A glutamate on the target, a fasciclin (FAS1) repeat surface protein from Marinobacter, faces both charges at once: one binder lysine forms a salt bridge with it, while a binder aspartate sits close by. The surrounding site mixes acidic and hydrophobic patches, which a 73-residue minibinder covers with helices 1 and 3.

Target sequence: MSIKNLAIALIATVGFSVTAQADHHKGDGMKDGPTITDIVVNSDQHTTLETAVVEAGLADTLAGKGPFTVFAPTDAAFAALPEGTLKTLLMPENQDKLQGILTYHVVEGKVSADKLLGLIETGETMYEVTTMNGEIVARTEGGAVTLEDAQGNRVTVTMTDIEASNGVVHVIDGVLLP

Starting binder: SQKEFFRDLREMKRAAVREIKRLIARGMRDPKEIVRRTMAEIRRKFPDQSEFTYRLLERVAQADARFFLRAAQ

Predicted starting complex, target first:
Amino acid sequence: MSIKNLAIALIATVGFSVTAQADHHKGDGMKDGPTITDIVVNSDQHTTLETAVVEAGLADTLAGKGPFTVFAPTDAAFAALPEGTLKTLLMPENQDKLQGILTYHVVEGKVSADKLLGLIETGETMYEVTTMNGEIVARTEGGAVTLEDAQGNRVTVTMTDIEASNGVVHVIDGVLLP
Amino acid sequence: SQKEFFRDLREMKRAAVREIKRLIARGMRDPKEIVRRTMAEIRRKFPDQSEFTYRLLERVAQADARFFLRAAQ
Repeated sequence: MSIKNLAIALIATVGFSVTAQADHHKGDGMKDGPTITDIVVNSDQHTTLETAVVEAGLADTLAGKGPFTVFAPTDAAFAALPEGTLKTLLMPENQDKLQGILTYHVVEGKVSADKLLGLIETGETMYEVTTMNGEIVARTEGGAVTLEDAQGNRVTVTMTDIEASNGVVHVIDGVLLP
Repeated sequence: SQKEFFRDLREMKRAAVREIKRLIARGMRDPKEIVRRTMAEIRRKFPDQSEFTYRLLERVAQADARFFLRAAQ
């Protein structure tokens, strides 16, 4: 238990200090940080998103330089799609459609929750977020951020600011449709 | 049903990750062999899946094997 703290204290103190020791968040971080793809691979709530990213051929893209912001639907969010929808999209002949849906969840740039809230406040009640495949509308509702897609569906951001080496992930409770 | 499909995929992915980690811990480093053995184990544990589902999982296992081999270095 205290071993981890002890090591941090002894190494990180200096000077070079941010050198040896480091720390965390501190870290150093270039060799250790998980990419967005790594986060999705390691999440047991995002198996469907991982499957979709692999089938769409986007795994290497989301492991790339970024920075990216990803609104990541949970497995439950995918299960709420109309019956048969995802199985159809996962067929090889629908790869372009699947890519379009997935890139609709990706924003170029690092958009933290605090930044998004500030953008909504500056826009008074809403902010139009440009994704890699169209616009979504961000609002605050009941203390949480909601996102409205081009079909008029509204989803809620349920977990924010999952840090990746190449961006940030926010978890959402529904799939955005362009 | 779609809910059963997603539940099964999640359970199969969990089992696949356990097998991938086990094979790497035993010293295996060839990603193709890791995936082949993993999928054999998945077919044994989950024998009632469609070939479509096994193919989806195999592609996921290919990505996972690459990830866990990199983490093991």

All structures and binding effects here are computed, and none has been measured. Each mutant is made from and compared with the baseline, meaning the best design so far.

## Mutant 1: F67H

F67H, in helix 3, is expected to enhance affinity greatly. The phenylalanine lies against target D38, V41 and N42. Histidine still touches D38 and V41 and adds a hydrogen bond to D38, so a polar ring probably suits this partly polar patch. Although binder R66 loses its salt bridge to target D60, this mutant becomes the baseline.

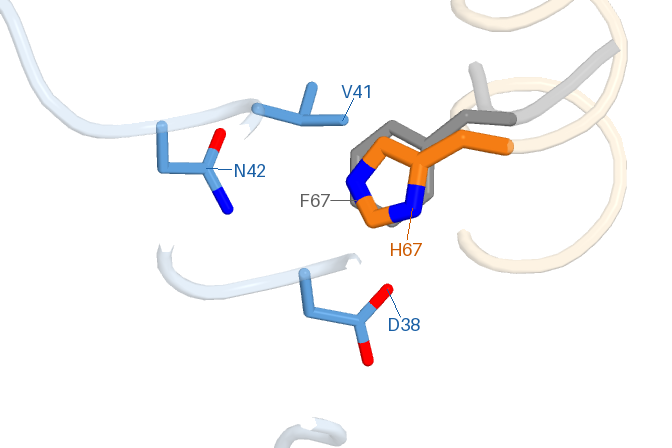
F67H beside target D38, V41 and N42, with the old side chain gray, the new one orange and target residues blue. Only one of the repeated predictions is pictured each time, with dashes for its possible hydrogen bonds; the text goes by what most predictions agree on, which may be fewer bonds.

## Mutant 2: R10K and V60N

With R10K in helix 1 and V60N in helix 3, predicted affinity is much lower. In the baseline, R10 hydrogen-bonds to the backbone of target D44, and V60 rests on target E50 and T51. The mutant cannot be placed reliably on the target. A polar amide may fit poorly where valine packed, but this pair cannot separate the two changes.

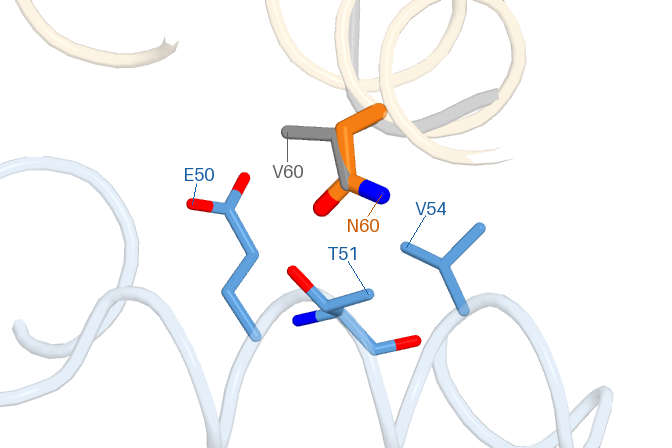
V60N, overlaid on the baseline's pose, with target E50, T51 and V54.

## Mutant 3: F6K and R55A

Combining F6K in helix 1 with R55A in helix 3 is strongly disfavored by the calculation. F6 nestles against target T48, F78, A79 and L86, while R55 has no lasting contact. No dependable binding geometry emerges. Putting a charge into that largely hydrophobic patch is a plausible cost, though R55A may contribute.

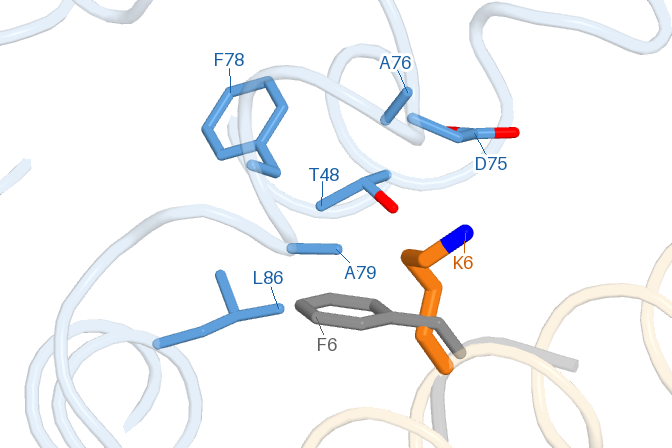
F6K among target T48, F78, A79 and L86.

## Mutant 4: F6W and R55H

F6W with R55H is predicted to be very harmful. Tryptophan keeps target T48 and L86 but trades F78 and A79 for L90, and H55 stays unengaged. Binder Q2 loses its hydrogen bond to the backbone of target T85, and binder R10 and R14 both let go of target D44. The larger ring may displace helix 1, although its effect is not isolated.

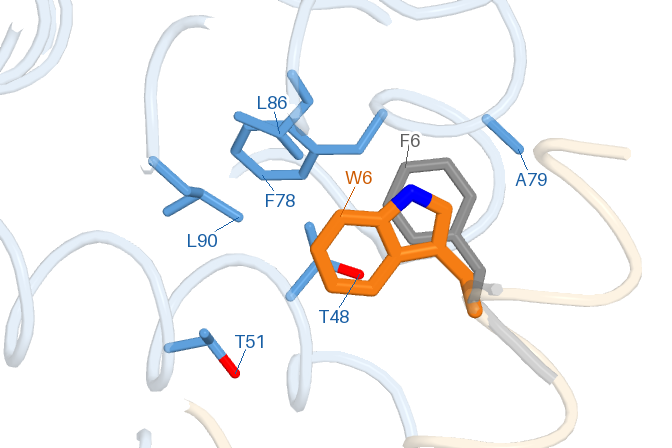
F6W with target T48, F78, A79, L86 and L90.

## Mutant 5: R14Y

R14Y, in helix 1, is expected to reduce affinity. Arginine's salt bridge to target D44 gives way to a hydrogen bond with that residue's backbone. Binder L9 and L56 also lose touch with target T47 and T51, respectively. The neutral bond apparently does not make up for the lost charge pair and packing.

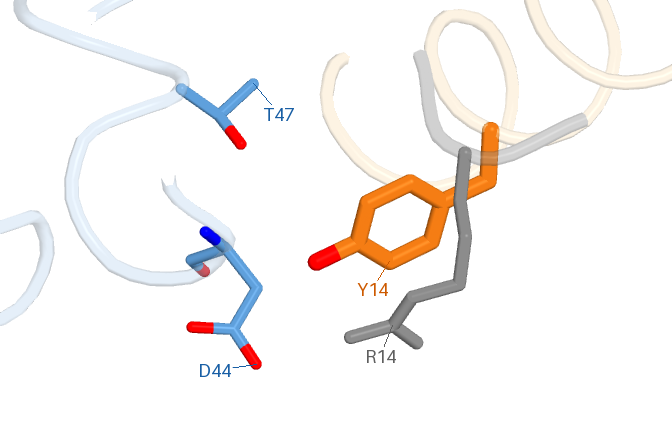
R14Y next to target D44 and T47.

## Mutant 6: R55K

For R55K alone, predicted affinity is lower. Neither side chain holds a steady contact with the target, so the contacts offer no explanation. The result is a reason not to blame position 6 entirely for mutants 3 and 4.

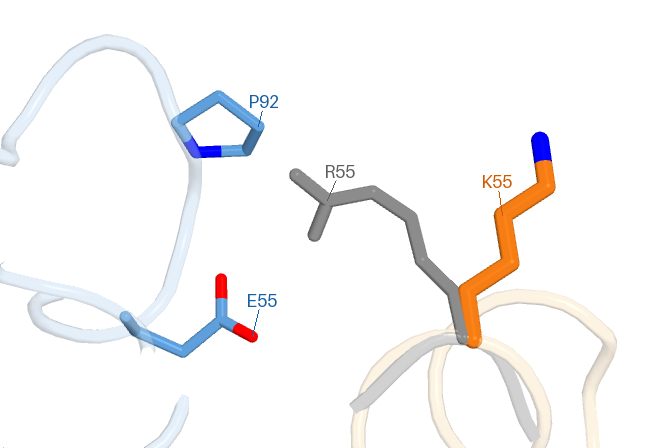
R55K, shown with target E55 and P92.

## Mutant 7: R10V and D64E

R10V in helix 1 plus D64E in helix 3 is expected to reduce affinity sharply. Valine touches target T47 but cannot make arginine's hydrogen bond to the D44 backbone, and binder R14 loses its salt bridge to D44 too. E64 reaches target V41 while keeping a negative charge near target E50. Either change could be responsible.

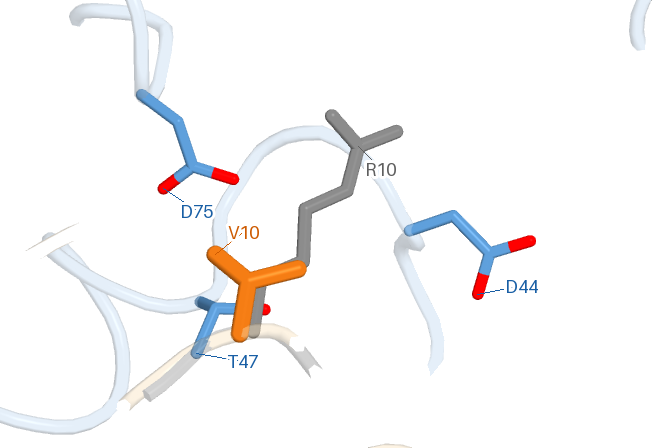
R10V with target D44, T47 and D75.

## Mutant 8: D64Q

D64Q is heavily disfavored by the calculation. Binder D64 sits near the like charge of target E50, so a neutral replacement looks sensible on paper, yet the mutant has no trustworthy bound model. The contacts do not reveal why aspartate is preferred. An apparent repulsion is not always safe to remove.

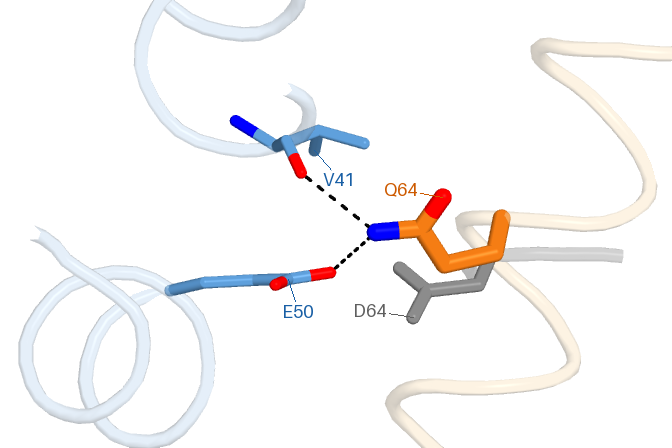
D64Q near target V41 and E50.

## Mutant 9: K13N

K13N, in helix 1, is predicted to be very harmful. Lysine does several jobs on the target: it hydrogen-bonds to the V41 backbone, lies along T47 and pairs with E50. Asparagine is shorter and uncharged, so it probably cannot span those partners, and the mutant's placement becomes uncertain.

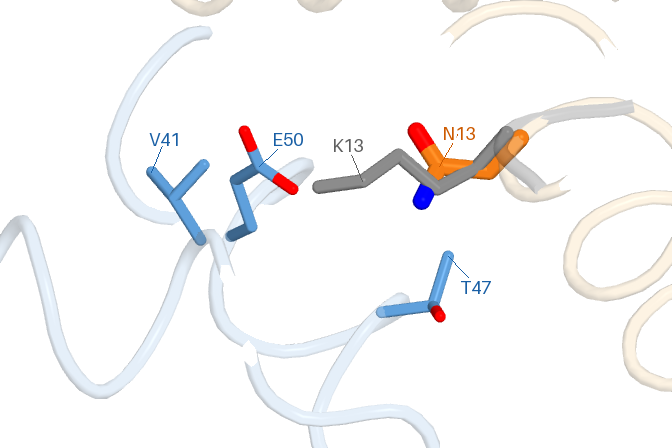
K13N with target V41, T47 and E50.

## Mutant 10: A63L and F68Y

With A63L and F68Y, both in helix 3, predicted affinity is much higher. The binder's alanine only grazes target V54, whereas leucine reaches T37, V41, V54 and A59. At position 68, packing against target V41 is replaced by a hydrogen bond to N42. Filling a hydrophobic hollow and adding a polar contact may both help, and both changes enter the baseline.

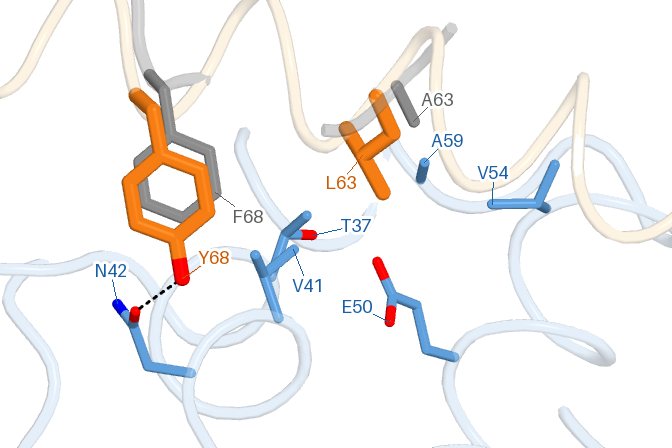
A63L and F68Y with target T37, V41, N42, V54 and A59.

## Mutant 11: F5A

F5A, in helix 1, is disfavored by the calculation. The ring covers target K87 and L90, and alanine keeps neither contact. Binder L9 also comes away from target T51. Binder R10 gains a salt bridge to target D75, but this seems too little to offset the missing packing.

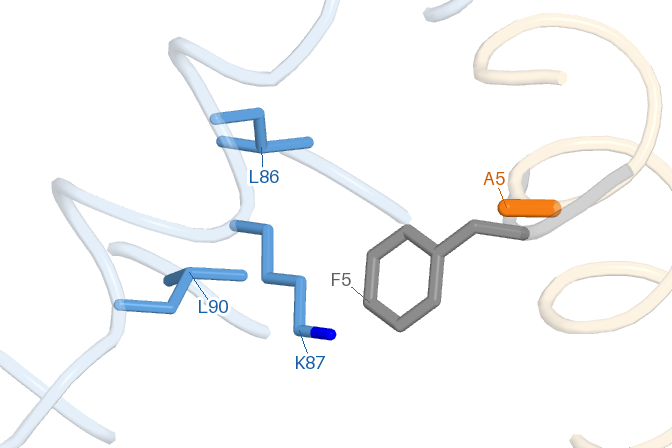
F5A beside target L86, K87 and L90.

## Mutant 12: L63W and R70H

The helix 3 pair L63W and R70H is expected to reduce affinity. Tryptophan retains target T37, V54 and A59 and extends to the target's D60 and A63, but gives up V41. Histidine loses arginine's salt bridge to target D38 and its contact with M30. The cost could lie in the bulkier ring, the missing charge or both.

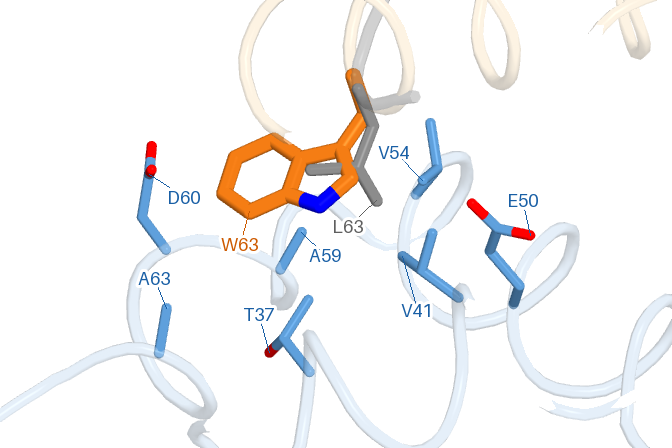
L63W among target T37, V41, V54, A59, D60 and A63.

## Mutant 13: R10K

On its own, R10K is predicted to be harmless, with no clear gain. In this baseline, arginine only skims target D44, T47 and D75. Lysine lies against D44, hydrogen-bonds to its backbone and forms a salt bridge with D75. This points toward V60N as the problem in mutant 2, although the baseline has changed since. R10 stays.

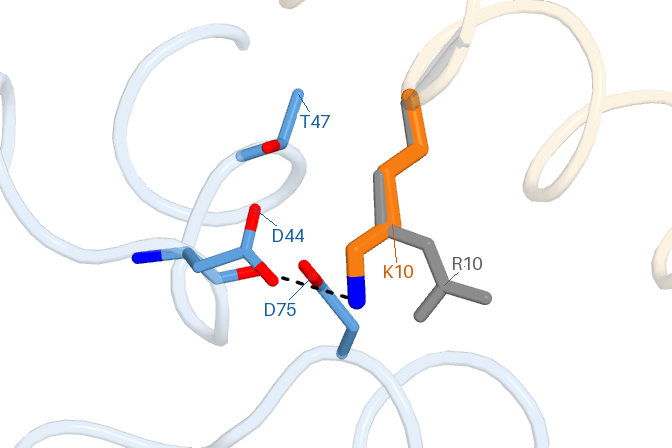
R10K with target D44, T47 and D75.

## Mutant 14: H67I and Y68F

H67I with Y68F leaves predicted affinity about the same. The hydrogen bonds from H67 to target D38 and N42, and from Y68 to N42, disappear, and both new side chains settle against target V41. Binder R10 meanwhile gains contact with target T47 and a salt bridge to D75. These gains may balance the lost bonds. The baseline keeps H67 and Y68.

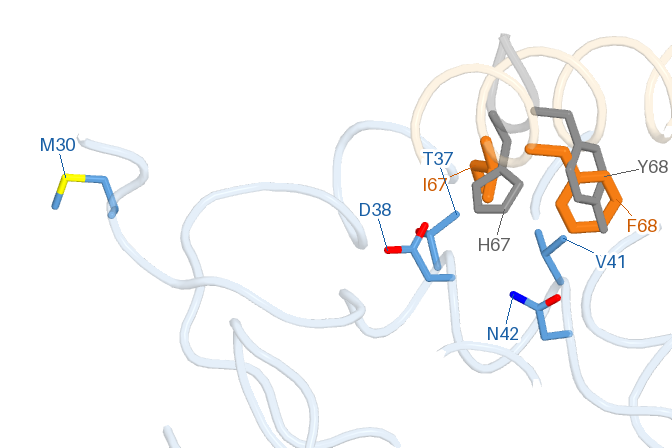
H67I and Y68F beside target D38, V41 and N42.

## Mutant 15: F6V

F6V is predicted to be helpful. Phenylalanine touches target T48, F78, A79 and L86, while valine touches just D75 and A79. Binder Q2 gains a hydrogen bond to the backbone of target P82 and contact with L86, and binder R10 leans on target D75, though binder L9 leaves target T51. A smaller nonpolar residue may let helix 1 seat better. V6 is kept.

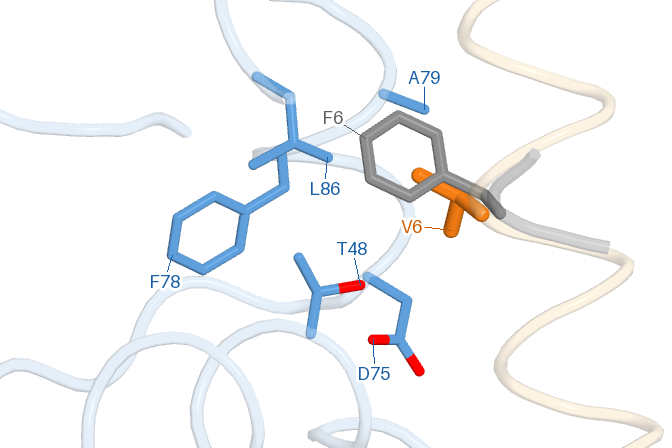
F6V with target T48, D75, F78, A79 and L86.

## What this target wants

The best design overall is mutant 15, which carries F6V, A63L, F67H and F68Y. Its predicted affinity is much higher than the starting binder's, and its interface is modelled with confidence.

Final binder: SQKEFVRDLREMKRAAVREIKRLIARGMRDPKEIVRRTMAEIRRKFPDQSEFTYRLLERVAQLDARHYLRAAQ

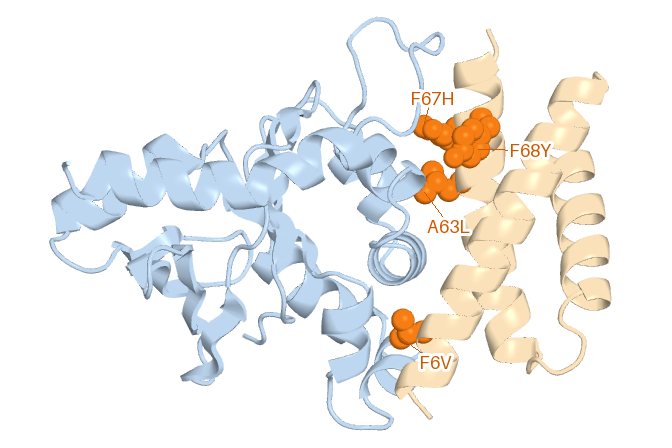
The whole final complex, with the target pale blue, the binder pale orange and side chains that differ from the start as orange spheres.

On helix 1, the predictions favor a large hydrophobic side chain at position 5 against target K87 and L90, valine over phenylalanine at 6, and lysine at 13 to reach target E50. Arginine or lysine serves at 10, near target D44 and D75, and arginine is preferred to tyrosine at 14. Binder Q2, never varied, hydrogen-bonds along the target backbone between A79 and L86.

On helix 3, they favor leucine at 63 in the hollow around target V41 and V54, a gain seen together with Y68, and probably a nonpolar residue at 60. Positions 67 and 68 accept either the hydrogen-bonding histidine and tyrosine or the hydrophobic isoleucine and phenylalanine. In the model, binder F52 and L56 cover target L90, while binder R59 and R70 pair with target E55 and D38.

The predictions argue against trimming binder F5 or K13 and against replacing R55 or D64, however dispensable those two look. Lysine at 6, tryptophan at 6 or 63, valine at 10, asparagine at 60 and histidine at 70 also appear in disfavored mutants, though each only alongside a second change.